# An antibody against an Ancylomarina HTH protein

The binder covers a largely helical surface of an HTH domain-containing protein from Ancylomarina, where hydrophobic side chains lie among charged ones beside a short loop. All structures and changes in binding described here are computed rather than measured.

Target: MKQIDFLEKRRQFIELAKKRATGTPKELATKFNIQERVLYRLLESLRTDGLEFRYCRTIRSYYIDE

Starting antibody Fv: VH: QVQLVQSGAEVKKPGSSVKVSCKASGGTISSMAISWVRQAPGQGLEWMGWIYPIFDVTNYAQKFQGRVIITADESSNTAYMELNSLKSEDTAVYYCAKLNLLLLILVENYKSGIKHIWGQGTMVTVSS VL: DIVLTQTPLSLPVSLGDQASISCRSSQSLVDSNGFNYLHWYLQKPGQSPKLLIYKVSKRESGVPDRFSGSGSGTDFTLKISRVEAEDLGVYFCSQASYNLLITFGAGTKLELK

H: and L: mark the binder's heavy and light chains, each numbered sequentially, and target residues have no prefix. Initially, CDR-H1 meets E44 and T48, CDR-H2 covers F6 and R41, CDR-H3 reaches R10, D49 and L51, and the light chain lies against L7 and R11. Each mutant is built on and compared with the working design, the best so far.

## The helical face and the L51 loop

What does H:S31G + H:F55K + H:N100D + H:L106F do?

Prediction: Affinity is much lower. Beforehand, H:S31 hydrogen-bonds to T48, H:F55 rests on F6, R41, L42 and S45, H:N100 bonds to the D49 backbone, and H:L106 touches I14. The mutant cannot be placed reliably, so its contacts are unknown. Lysine near R41 and aspartate near D49 could both bring like charges together.

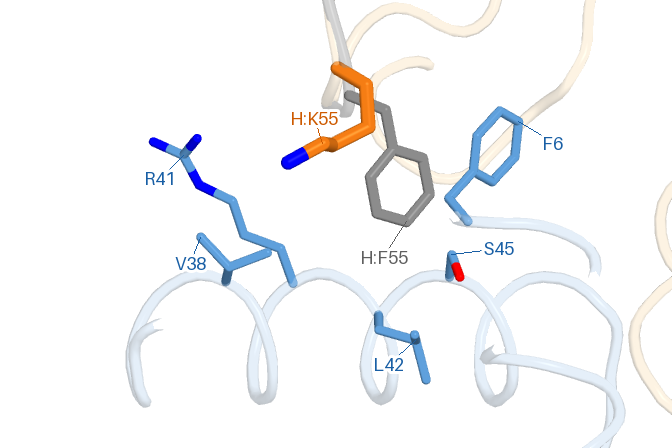
H:F55K overlaid on the earlier pose near F6, R41 and L42, with the old side chain gray, the new one orange and target residues blue. Here and below, any dashes link polar atoms that lie close in one sampled model; only those that persist from model to model count as bonds in the text.

How does H:S31N + H:F55L + H:Y110L + L:D31G compare?

Prediction: This mutant has lower affinity, again with an uncertain placement. It alters the T48 hydrogen-bond partner and removes the rings against F6 and L51, while L:D31 has no stable contact to lose. No single cause can be identified.

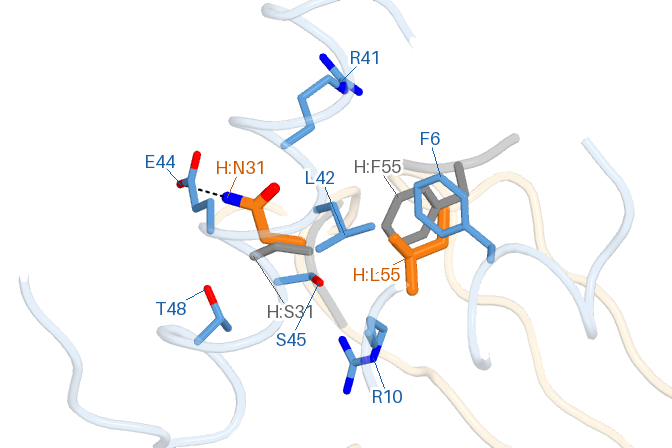
H:F55L and H:S31N, with F6, L42, E44 and T48.

What about H:Y110V alone, in CDR-H3?

Prediction: Affinity is higher, and this becomes the working design. Valine keeps the tyrosine's contact with L51. H:K98 gains a hydrogen bond to the T48 backbone, while L:Y98 loses one to R11. A compact hydrophobic side chain seems sufficient beside this loop.

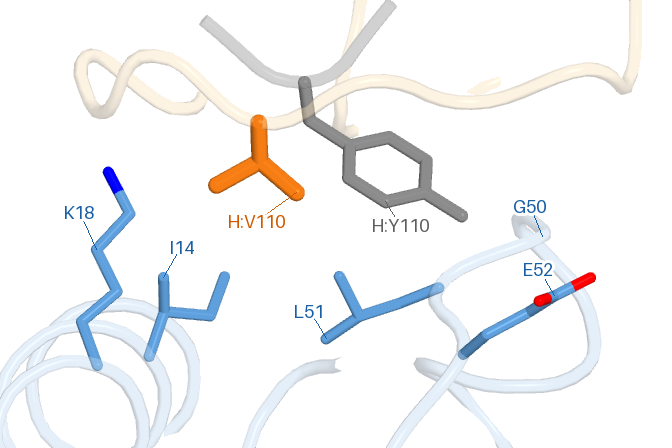
H:Y110V beside G50, L51 and E52.

What follows from H:S31T + H:Y52D + L:N33E + L:E60A?

Prediction: Higher affinity results, and all four mutations are carried forward. H:T31 trades serine's T48 bond for contact with R41 and a backbone hydrogen bond to S45. H:D52 still touches F6 and replaces tyrosine's hydrogen bond to R10 with a salt bridge. Neither light-chain site holds a contact before or after. The binder repositions, and framework residue H:E74 pairs with R41. Matching acids to these arginines plausibly helps, though no mutation is tested separately.

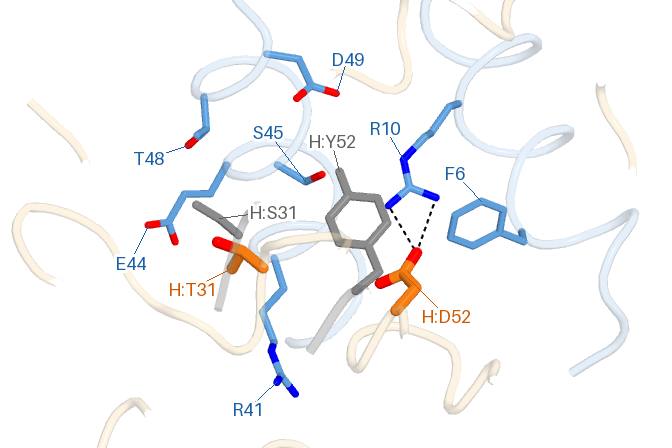
H:S31T and H:Y52D, with F6, R10, R41 and S45.

## Between F6 and D49

How does H:N100W affect the CDR-H3 contact with D49?

Prediction: Affinity falls. Asparagine lies against D49 and hydrogen-bonds to its backbone, whereas tryptophan only grazes it. The H:T31 bond to S45 also disappears. A small polar amide probably fits here better than a bulky ring.

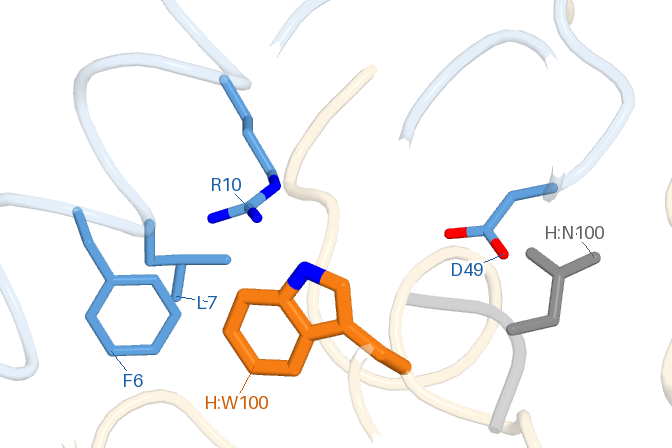
H:N100W near F6, R10 and D49.

And H:F55W + H:N100R + L:L100D?

Prediction: The combination has lower affinity. H:W55 keeps F6 but exchanges K9 and L42 for V38. H:R100 bonds to the backbone of T48 as well as D49, while L:D100 gives up leucine's contacts with Q3, F6 and L7. The binder shifts, and H:W50 leaves F6. Lost hydrophobic coverage may outweigh the added hydrogen bonding.

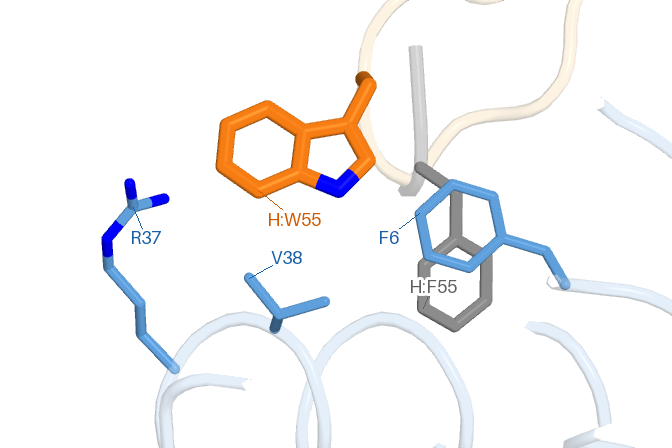
H:F55W near F6, R37 and V38, with the old binder overlaid on the new pose.

What happens with H:L101N?

Prediction: Affinity is lower. Leucine lies against F6 and R10 while its backbone bonds to D49, but asparagine merely brushes D49. In the rearranged complex, H:L102 moves from D49 to F6 and R10, and the H:E74 salt bridge breaks. Asparagine is similar in size but polar, which suggests that this site needs a nonpolar surface.

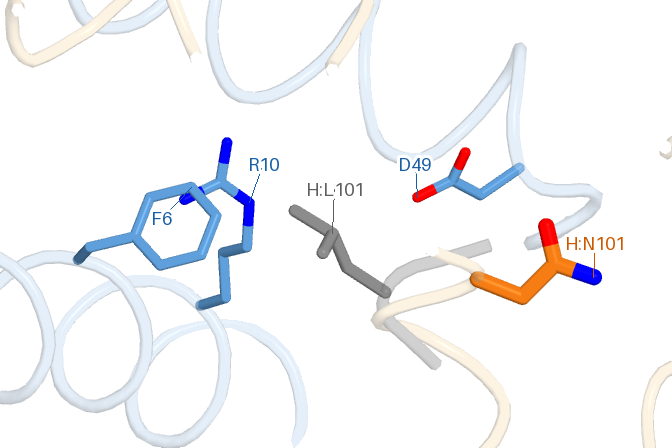
H:L101N with F6, R10 and D49.

## The G50 edge and neighboring helices

What is the effect of H:S112G + L:Y37S + L:V56A?

Prediction: Affinity rises, giving a new working design. None of these sites holds a lasting target contact just before or after the change. The binder settles differently, however, with H:V110 against G50 and a hydrogen bond between the H:K111 and G50 backbones. Glycine may let CDR-H3 bend toward that loop, although either light-chain mutation could contribute.

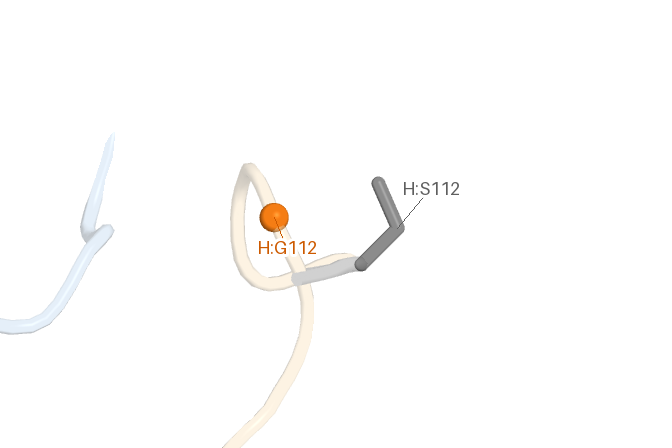
H:S112G, with the old binder overlaid on the new pose and no target residue close enough to draw.

How does H:I54L + H:K98F + H:V110L fare?

Prediction: Affinity is far lower. H:L54 retains R41 and L42, but H:F98 replaces a salt bridge to D49 with simple contact against T48 and D49. H:L110 touches L51 instead of G50, and the binder moves, losing the H:T31 bond to S45 and the H:W50 contact with F6. Leaving D49 without its positive partner is a likely, though unisolated, cost.

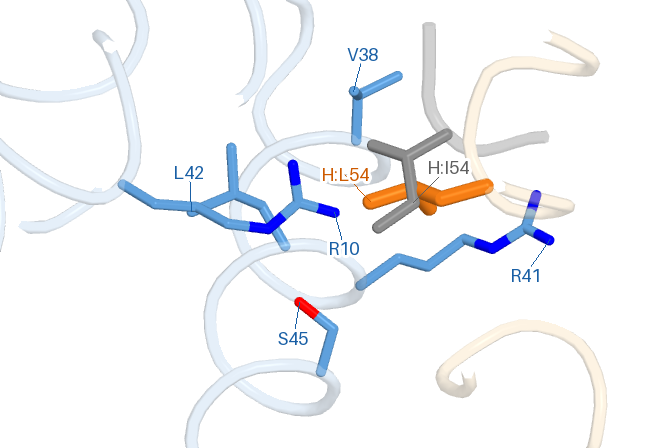
H:I54L near R41, L42 and S45.

What comes of H:L99F + H:L104V + H:K111D + L:E33N?

Prediction: Affinity drops. Position H:99 skims D49 either way, H:V104 has less contact with L7 than leucine, and L:N33 loses a faint touch on R11. H:K111 lies along G50 and E52, whereas aspartate hardly reaches G50 and loses the backbone bond. Repulsion from E52 may contribute, and a new salt bridge from H:E108 to K18 does not offset the losses.

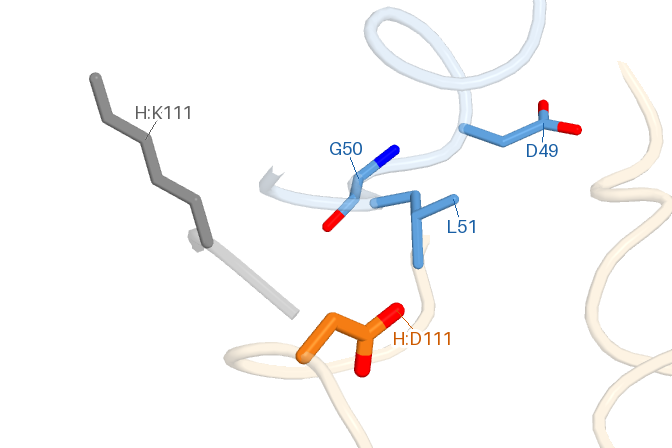
H:K111D near D49, G50 and L51, with the old binder overlaid on the new pose.

What does H:T31Q + H:L104V + L:Y98D change?

Prediction: Lower affinity follows. H:Q31 keeps R41, E44 and the backbone bond to S45, and H:V104 still meets L7. L:D98 forms a salt bridge with R11, which tyrosine only grazes. Yet H:V110 and H:K111 both leave G50, which may cost more than the new ion pair supplies.

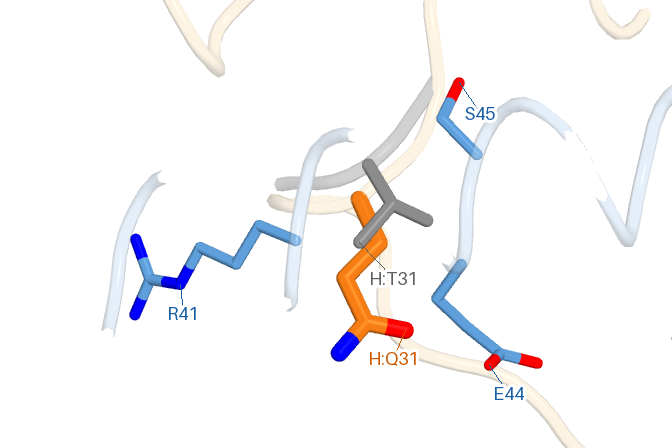
H:T31Q beside R41, E44 and S45.

What happens with H:H116E, at the base of CDR-H3?

Prediction: Affinity is much lower. Neither histidine nor glutamate engages the target, so direct contacts do not explain this. H:V110 and H:K111 lose G50, including the backbone bond, even as L:L100 gains Q3 and L7. The histidine may support the shape of CDR-H3.

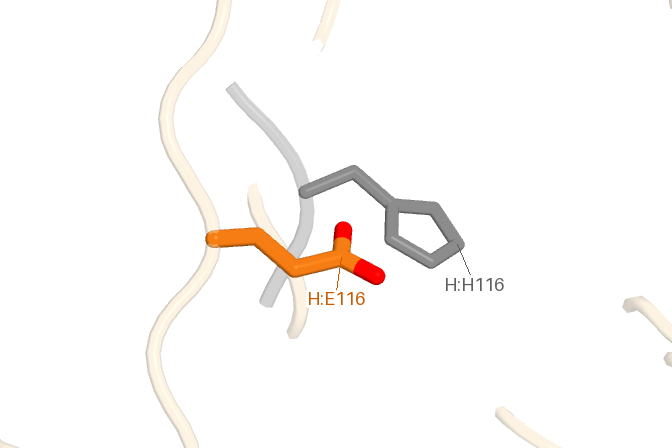
H:H116E, with no target residue close enough to draw.

## The F6, L7 and R10 patch and its surroundings

Where does H:F55Y + H:I105P + L:N99G lead?

Prediction: Affinity falls steeply. H:Y55, like tryptophan earlier, keeps F6 but trades K9 and L42 for V38. H:P105 loses isoleucine's contacts with L7, R10 and R11, while L:99 moves its slight contact from I4 to L7. The binder shifts, taking H:W50 off F6. Proline could both remove packing and distort the loop, but its share is uncertain.

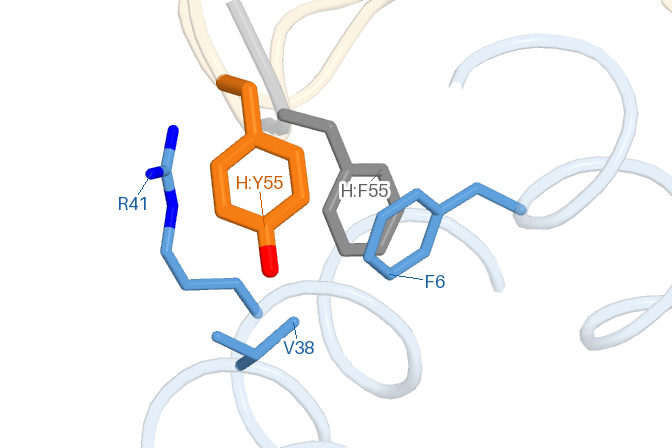
H:F55Y near F6, V38 and R41, with the old binder overlaid on the new pose.

How about H:D52L + H:L99I + H:L102R?

Prediction: This mutant's affinity is far lower. H:L52 keeps F6 but cannot form the R10 salt bridge, and H:99 remains marginal at D49. H:R102 preserves leucine's contacts with D49 and L51 and adds hydrogen bonds to the D49 and G50 backbone. As the binder moves, H:W50 leaves F6 and H:F55 leaves L42. Those losses and the unpaired R10 may outweigh the new bonds.

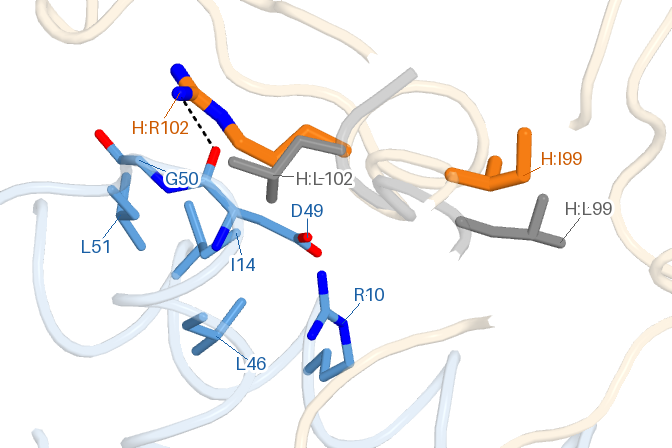
H:L102R and H:L99I, with D49, G50 and L51.

What results from H:D56G + H:L106K + L:A96I?

Prediction: Affinity is higher, and these mutations join the working design. H:L106 only skims K18, and none of the replacements makes a persistent target contact. L:E33 now rests against R11, but the contacts leave the gain largely unexplained.

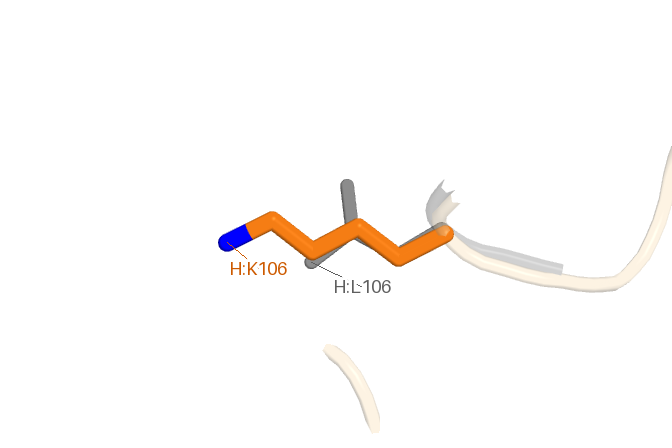
H:L106K, with no target residue close enough to draw.

What does H:L101I do?

Prediction: Affinity is lower. Isoleucine keeps F6, R10 and the backbone bond to D49 but loses L7. The bonds from H:T31 to S45 and H:K111 to G50 also go. Together with the asparagine mutant, this suggests that leucine's shape matters as well as its hydrophobicity.

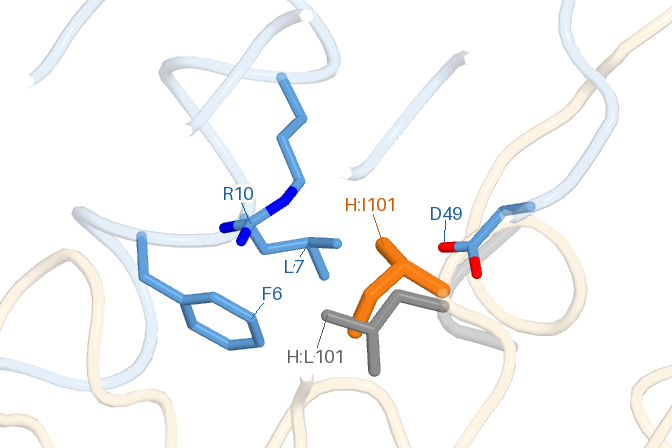
H:L101I among F6, L7, R10 and D49.

## What this surface asks of a binder

The best design is the one completed by H:D56G + H:L106K + L:A96I. Its predicted affinity is far higher than that of the start, and its interface is modelled with confidence.

Final design: VH: QVQLVQSGAEVKKPGSSVKVSCKASGGTISTMAISWVRQAPGQGLEWMGWIDPIFGVTNYAQKFQGRVIITADESSNTAYMELNSLKSEDTAVYYCAKLNLLLLIKVENVKGGIKHIWGQGTMVTVSS VL: DIVLTQTPLSLPVSLGDQASISCRSSQSLVDSEGFNSLHWYLQKPGQSPKLLIYKASKRASGVPDRFSGSGSGTDFTLKISRVEAEDLGVYFCSQISYNLLITFGAGTKLELK

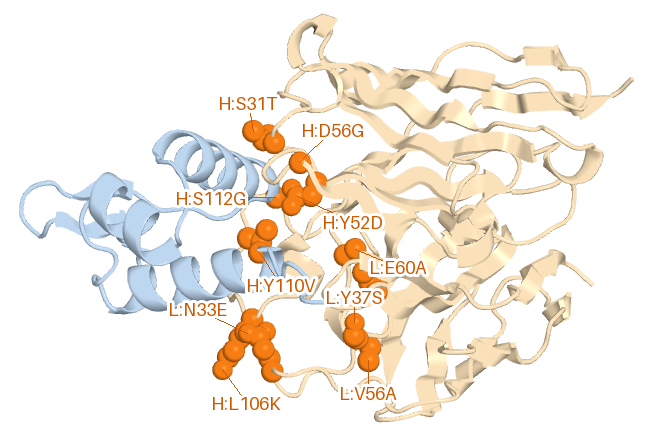
The final complex, with the target pale blue, the binder pale orange and side chains that differ from the start as orange spheres.

The predictions favor hydrophobic coverage of F6, L7 and L42, shared among H:W50, H:F55, H:L101, H:L104, H:I105 and L:L100. Leucine at H:101 has the most direct support. Every mutant that replaces H:F55 has lower predicted affinity, though each carries other mutations.

Around that patch, they favor complementary charges: H:K98 for D49, H:E74 for R41 and L:E33 for R11. H:D52 belongs to the favored set, although its R10 salt bridge is absent from the final model. Compact H:T31 suits S45, and the amide of H:N100 suits the D49 backbone. At the neighboring loop, H:L102 covers L51, while small, nonpolar H:V110 and the H:K111 backbone hold G50.

The predictions argue against tryptophan at H:100, asparagine or isoleucine at H:101, and glutamate at H:116, even though that site makes no contact. Less certainly, they disfavor proline at H:105 and removing the charge at H:52 or H:98. An added hydrogen bond or salt bridge tends not to pay when the mutant also loosens its hold on F6 or G50.